User: The target is a glyoxalase-like domain protein from Planctomycetota.

Target sequence: MKLHHIGVPVKEKMPDMMNFEPIKCWATDPETTPGRVEYLFFEPGSPITEPVTSVPHLAYRVDNFQEAIQGKQCVVGPMEVVPGLWIGFFWEDGNLIEYHEVPKA

Starting nanobody, numbered sequentially along the chain: QVQLVESGGGLVQAGGSLRLSCAASGSISKFLILGWYRQAPGKQRELVAAIYIPSDRNYADSVKGRFTLSRDNAKNTVYLQMNSLKPEDTAVYYCNVYRNGPYWGQGTQVTVSS

Computed backbone of the complex, before any changes:
């Protein structure tokens, strides 16, 4: 399992952010950012709540979301944002961890 | 409703490269999925490459390491860089974006000769 990005919440929108509308979030693209950092701005009313809106997180892409999250302490989500696109946030060993699955190719 | 116009297709020899462009009539930053599908004669349309907002990319196994998907939000354009092309890459390539349902371009033909 390989780190996909480091999520860093910010208090204002940044240039070149993309709108992830279903979760009322704006994000930079970690492929264009040093260190694979994804800056995140959450709009009021986002389904993504504390601690995610203030605590940096480590994000992992997984092949099977339901298998990856078994027995873990979920703090936000899990949610299917669009068909086949799963995301959830968990506490693991004092760290905020995101797991996500994308639709199969 | 958004309009998508593909360009950059054509005839190329095996081992060659092409860059496909998909120009959108509106902002692409609002779409949750941006990508490319292809359809060869007599086959089902298949995913080639997609960006799942905010940041994930997914490539078909047959194109990994050869094709690179990118975007330019200022130009409202999605790109597919295709390197090391093979005859089996011959297909009509369709731009696809998704928000509350899919939107498709009309396609651009890519033909790879041996």
């Amino acid at each position: 399992m390989k780190l996909h990005h480091i999520g860093v919440p910010v208090k204002e929108k940044m240039p070149d952010m993309m709108n992830f509308e279903p979760i009322k979030c704006w994000a930079t693209d970690p492929e264009t950012t040093p260190g694979r950092v994804e800056y995140l701005f959450f709009e009021p009313g986002s389904p993504i709540t504390e601690p995610v809106t203030s605590v940096p997180h480590l994000a992992y892409r997984v092949d099977n979301f339901q298998e990856a999250i078994q027995g873990k302490q979920c703090v936000v989500g899990p949610m299917e944002v669009v068909p086949g696109l799963w995301i959830g946030f968990f506490w693991e060993d004092g760290n905020l961890i995101e797991y996500h699955e994308v639709p199969k190719a | 409703q958004v309009q998508l116009v593909e360009s950059g297709g054509g005839l190329v020899q095996a081992g060659g490269s092409l860059r496909l462009s998909c120009a959108a009539s509106g902002s692409i930053s609002k779409f949750l999925i941006l990508g490319w599908y292809r359809q060869a004669p007599g086959k089902q349309r298949e995913l080639v490459a997609a960006i799942y907002i905010p940041s994930d990319r997914n490539y078909a196994d047959s194109v990994k390491g050869r094709f690179t998907l990118s975007r330019d939000n200022a130009k409202n354009t999605v790109y597919l860089q295709m390197n090391s092309l093979k005859p089996e890459d011959t297909a009509v390539y369709y731009c696809n974006v998704y928000r509350n349902g899919p939107y498709w371009g009309q396609g651009t033909q890519v033909t790879v000769s041996s």

Reply: Every structure and binding outcome here is a computed prediction, with no measurement behind it.

User: What does R57D in the binder's CDR2 do?

Reply: It is predicted to weaken binding. The charge flips from positive to negative, but neither version has a reliable placement on the target, so contacts cannot explain the loss. The starting design remains the reference, meaning the best so far, on which each step builds.

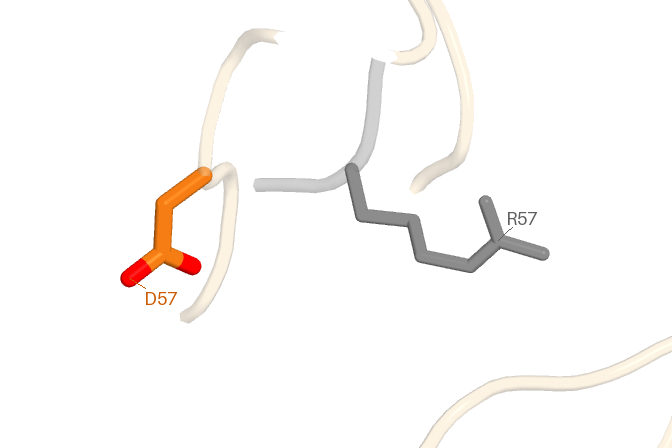
R57D, with the old binder overlaid on the new pose, in the close-up colours of gray for the old side chain, orange for the new and blue for target residues, though none is near enough to draw here. Dashes in these pictures mark polar contacts in a single prediction; the text counts only contacts that most of the models share.

User: What about F31Y in CDR1?

Reply: Predicted binding is about the same. The ring gains a hydroxyl, the binder's position stays uncertain, and F31 is retained.

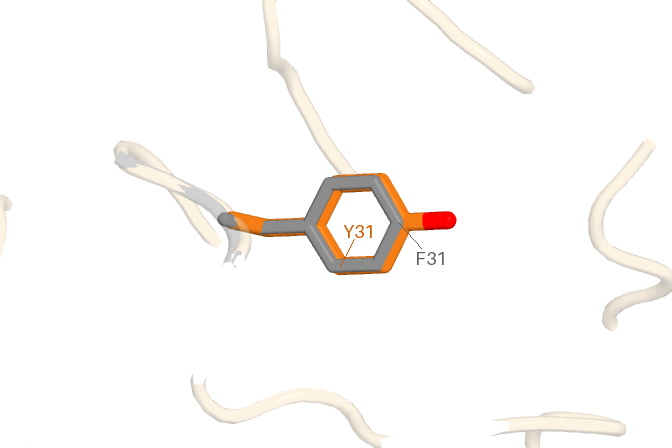
F31Y, with no target residue near enough to show.

User: And S29N in CDR1, with Y52F and N58I in CDR2?

Reply: Together they leave predicted binding essentially unchanged. A larger polar side chain at 29 and less polar ones at 52 and 58 yield no trustworthy interface, and none is kept.

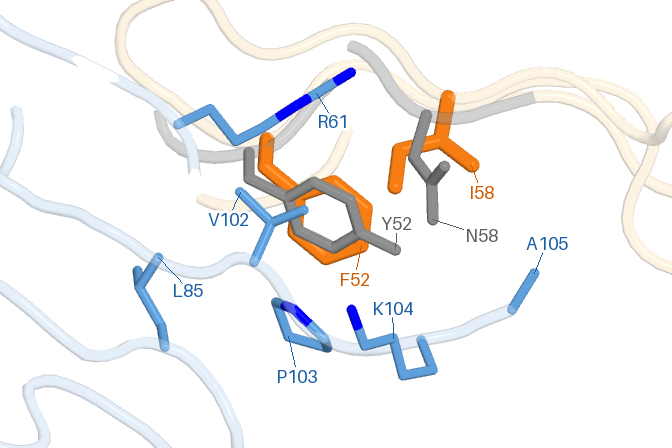
N58I and Y52F with target R61, L85, V102 and P103.

User: How does S55K in CDR2 fare?

Reply: It is predicted to diminish binding. A small serine becomes a long, positive lysine, but with neither complex well defined, the cause is unclear. S55 stays.

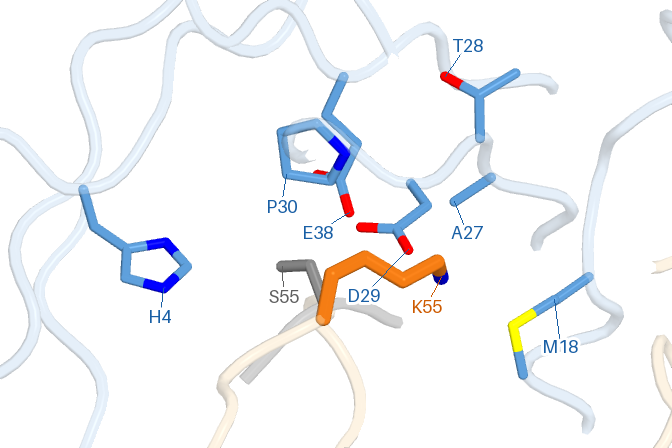
S55K with target residues including D29, P30 and E38.

User: What happens with Y59F, beside CDR2's central residues?

Reply: Predicted binding hardly moves. Removing the hydroxyl leaves the docking unresolved, and the reference stands.

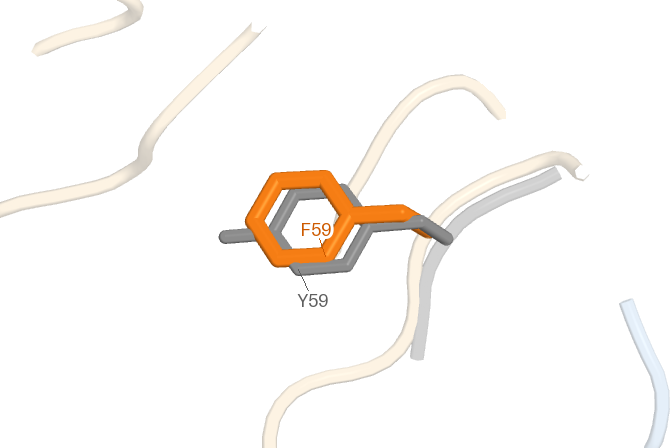
Y59F, with no target residue within drawing range.

User: And Y59H at the same position?

Reply: This variant is predicted to bind more weakly and is dropped. Histidine's smaller, more polar ring may suit the site less than tyrosine or phenylalanine, though there are no dependable contacts to check.

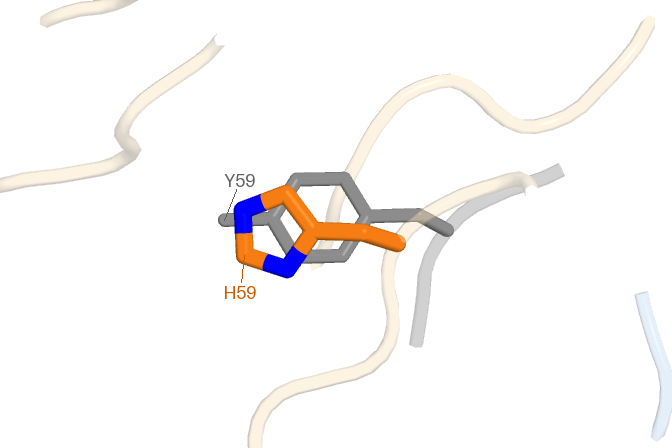
Y59H, with no target residue close enough to appear.

User: What do I53L, P54M and D56S do together in CDR2?

Reply: They are predicted to strengthen binding greatly, and a well-defined complex emerges. The binder's L53 lies against target F20, V81, L85 and I87, while its M54 meets target M18 and F20. Its S56 hydrogen-bonds to target R61 and H100 and rests against the latter.

Leucine and methionine plausibly suit this hydrophobic patch, with serine fitting its polar edge, and removing proline may free the loop's backbone. No substitution can be credited alone. All three enter the new reference.

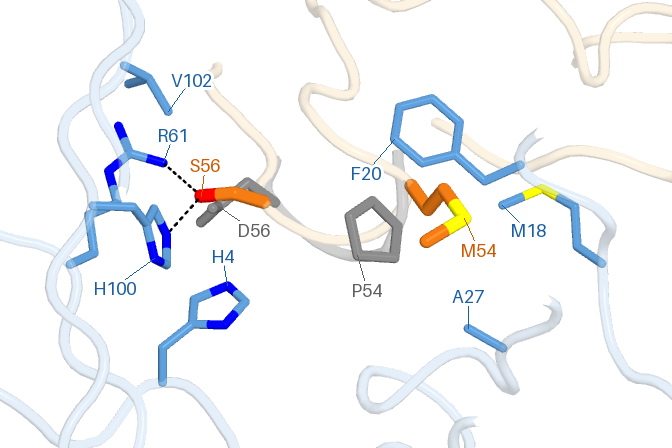
D56S and P54M with target M18, F20, R61 and H100.

User: What about Y52W in that loop?

Reply: The modelled interface deteriorates sharply. The binder's Y52 sits against target L85, V102 and P103, and with tryptophan the complex is no longer reliably placed. The larger ring may not fit there, so Y52 stays.

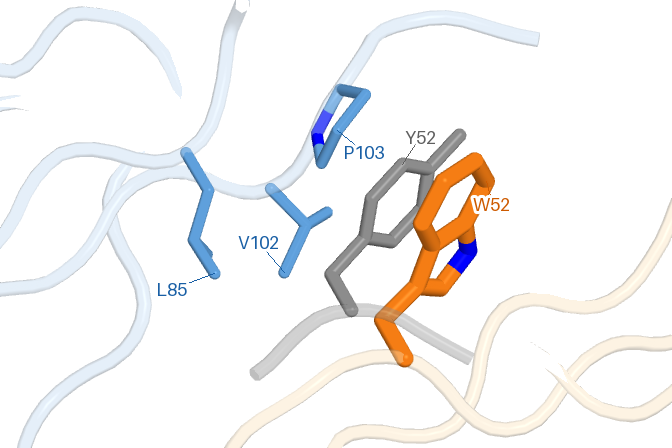
Y52W with target L85, V102 and P103.

User: And S56F and R57K in CDR2, plus Y98W in CDR3?

Reply: The combination is predicted to weaken binding severely and is discarded. In the reference, binder S56 hydrogen-bonds to target R61 and H100, and binder Y98 touches target V82. Binder R57 forms a salt bridge with target D29, contacts E31 and bonds through its backbone to R61.

The variant has no dependable docking. Phenylalanine cannot make serine's side-chain hydrogen bonds, which makes S56F a suspect, but this step does not separate the three.

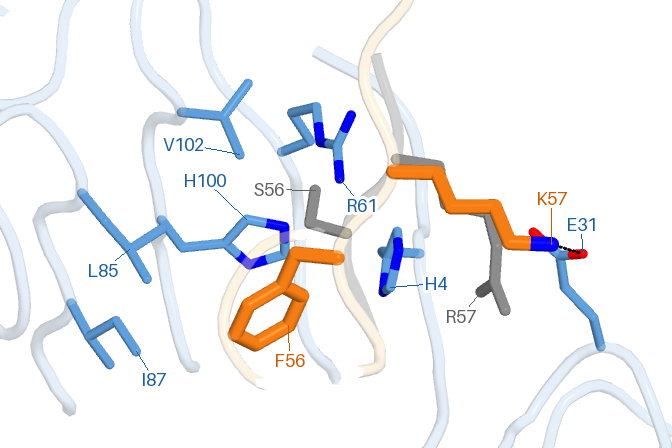
S56F and R57K with target E31, R61 and H100.

User: How does the binder respond to Y52N?

Reply: It is predicted to bind far more weakly and loses its defined placement. Small, polar asparagine probably cannot cover target L85, V102 and P103 as tyrosine does. Together with the tryptophan result, this suggests that both size and shape matter. Y52 is retained.

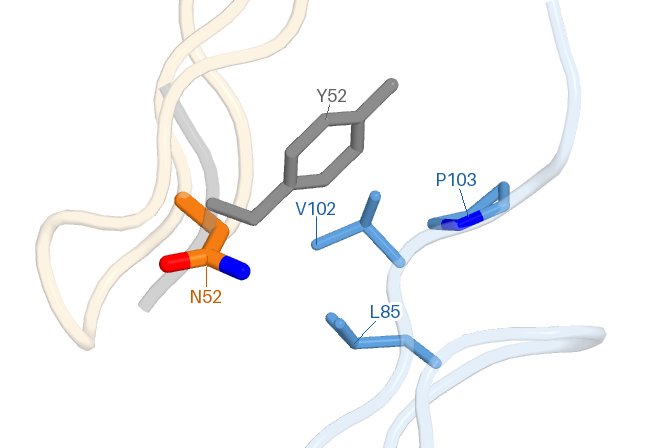
Y52N, overlaid on the earlier design's pose, with target L85, V102 and P103.

User: What about L32F in CDR1, with S56D and Y98L?

Reply: These are predicted to diminish binding greatly, so none is kept. Binder L32 normally nestles against target F20, P22 and V81, while S56 supplies its hydrogen bonds and Y98 meets target V82. Afterward, no arrangement is convincing. Crowding at 32, the return of aspartate at 56 or the missing ring at 98 could each contribute.

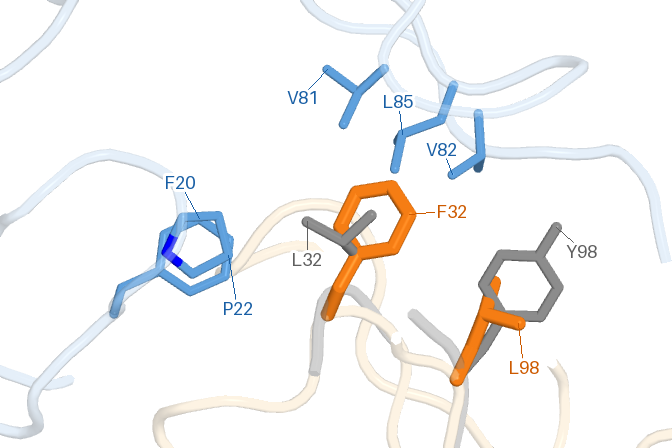
L32F and Y98L, overlaid on the earlier design's pose, with target F20, P22, V81 and V82.

User: What does S29Y do in CDR1?

Reply: The modelled interface deteriorates, and the reference holds. Binder S29 touches target N19 and makes side-chain and backbone hydrogen bonds with target E21. Tyrosine instead lies against target M18 and W26, with a backbone bond to N19.

Elsewhere, binder K30 loses target E21 and binder L32 loses target V81, while CDR2 picks up contacts with target H4 and D29. The new packing apparently fails to repay what the bulky ring displaces.

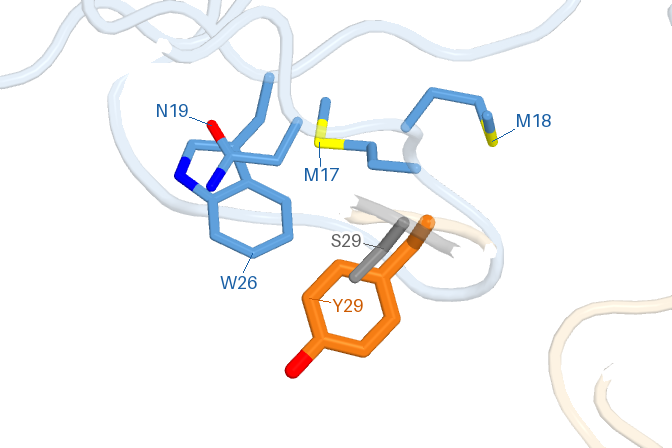
S29Y, with the old binder overlaid on the new pose, beside target M17, M18, N19 and W26.

User: And R57K by itself?

Reply: It is predicted to boost binding and joins the reference. The binder's salt bridge moves from target D29 to E31, while its backbone bond to target R61 persists. Lysine keeps the positive charge, and its shorter reach may suit E31.

Other contacts move too, so that explanation is tentative. Binder M54 gains target H100, binder K30 loses target E21, and binder S29 switches its backbone bond from target E21 to N19 and its packing to M18. R57K alone seems an unlikely cause of the earlier loss alongside S56F and Y98W.

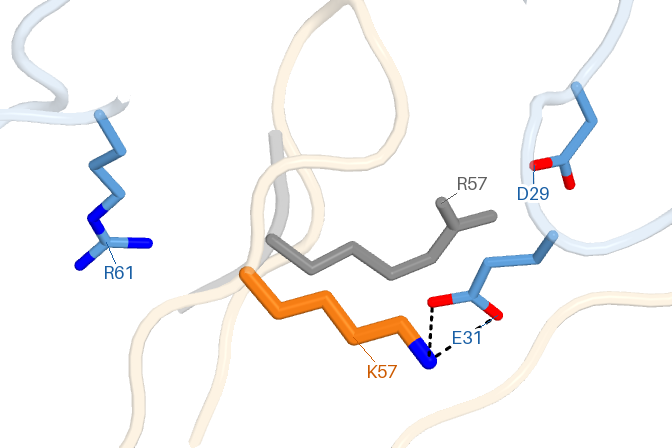
R57K with target D29, E31 and R61.

User: What happens with S29G, Y52Q and L53F?

Reply: The variant is predicted to bind much more weakly and is set aside. In the reference, binder S29 meets target M18 and N19, binder Y52 covers target L85, V102 and P103, and binder L53 contacts target F20, V81 and L85. The variant cannot be placed with confidence. Losing the ring at 52 echoes Y52N, but a more flexible CDR1 or extra bulk at 53 may also matter.

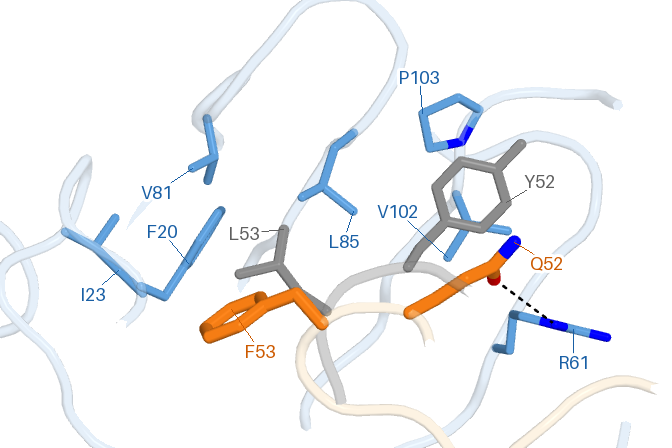
L53F and Y52Q with target F20, V81, L85, V102 and P103.

User: How about M54L, K57R and Y98R?

Reply: This set is predicted to weaken binding and is not carried forward. Binder M54 reaches target H5, I87 and H100, whereas branched leucine meets only F20. Binder R57 returns the salt bridge from target E31 to D29, and binder R98 makes no lasting contact where tyrosine touched target V82.

Binder L53 also loses target V81, and framework R71 gains target M18 as binder S29 leaves it. Undoing R57K probably contributes, but the individual costs are unresolved.

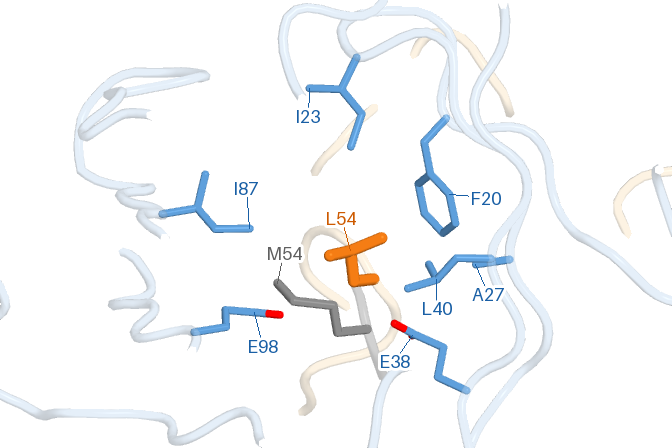
M54L with target residues including F20, L40 and I87.

User: And Y98W alone in CDR3?

Reply: Predicted binding holds about level. Either ring rests on target V82, suggesting room for a larger aromatic without benefit. Y98 stays, and suspicion for the loss with S56F, R57K and Y98W falls further on S56F.

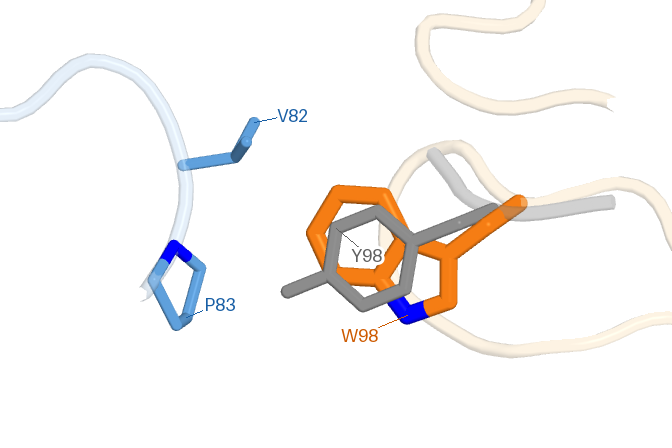
Y98W with target V82 and P83.

User: What does N58T in CDR2 do?

Reply: The modelled interface improves, and T58 enters the reference. Binder N58 touches target V102 and hydrogen-bonds to the backbone of P103, whereas threonine hydrogen-bonds to target R61.

The binder also shifts. Its S29 trades target M18 for N19 and moves its backbone bond back to E21, its K30 regains target E21, and its L32 loses target V82. The gain may come from a short hydroxyl side chain suiting R61, from the repositioning, or from both.

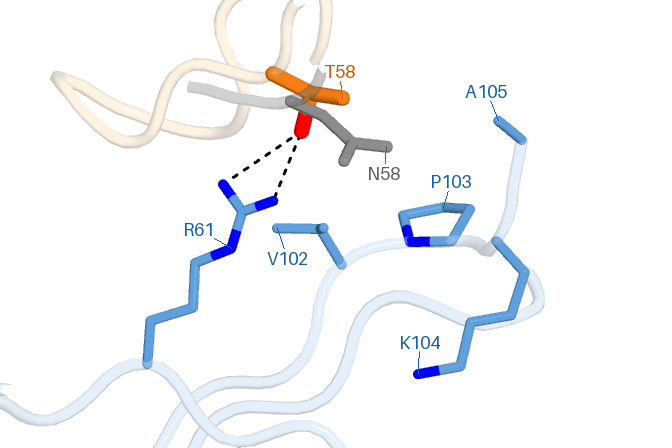
N58T with target R61, V102 and P103.

User: What about S27G and S29T in CDR1, with T58K?

Reply: They are predicted to diminish binding sharply, and none is kept. Binder S27 and S29 both hydrogen-bond to target E21. Glycine makes no stable contact, and T29 moves to target M18 and the backbone of N19. Binder K58 touches target A105 but puts a positive charge near target R61, where threonine had a hydrogen bond.

Binder K30, L32 and M54 also lose target E21, V81 and L40, respectively. Lost hydrogen bonds and charge repulsion are both plausible causes.

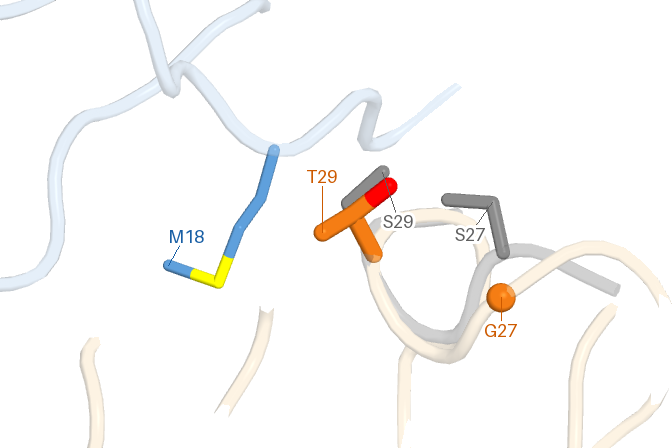
S29T and S27G, with the old binder overlaid on the new pose, beside target M18.

User: Which design comes out best overall?

Reply: The one carrying I53L, P54M, D56S, R57K and N58T, all in CDR2. It has a confidently modelled interface and is predicted to bind far more tightly than the start.

Its sequence: QVQLVESGGGLVQAGGSLRLSCAASGSISKFLILGWYRQAPGKQRELVAAIYLMSSKTYADSVKGRFTLSRDNAKNTVYLQMNSLKPEDTAVYYCNVYRNGPYWGQGTQVTVSS

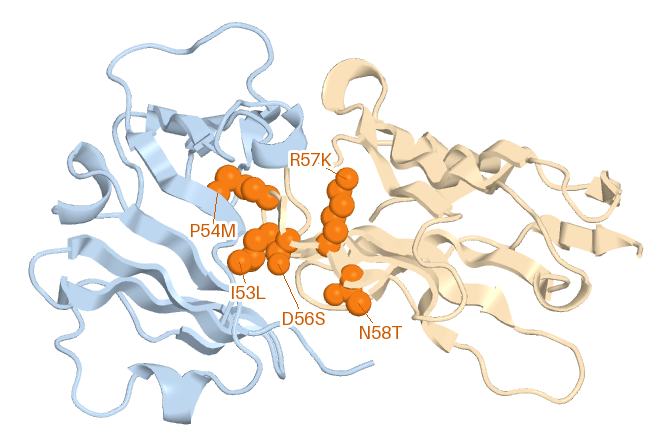
The whole final complex, with the target pale blue, the binder pale orange and side chains that differ from the start as orange spheres.

User: What does this target want from a binder?

Reply: The predictions favor a hydrophobic center with polar edges. In the center, binder Y52 covers target L85, V102 and P103, while binder L32, L53 and M54 gather around target F20. An aromatic at binder position 98, tyrosine or tryptophan, meets target V82.

At one edge, the models favor small hydroxyl side chains at binder 56 and 58 for target R61, with S56 also bonding to target H100 and S55 to target E38. Lysine at binder 57 pairs with target E31. At the other edge, binder S27 and S29 hydrogen-bond to target E21, and framework R71 and N73 rest on target M18.

The clearest predicted penalties, from single substitutions in a well-defined complex, are tryptophan or asparagine at 52 and tyrosine at 29. Bulk at 56 and a positive charge at 58, beside target R61, also look best avoided, though that evidence comes only from combined substitutions.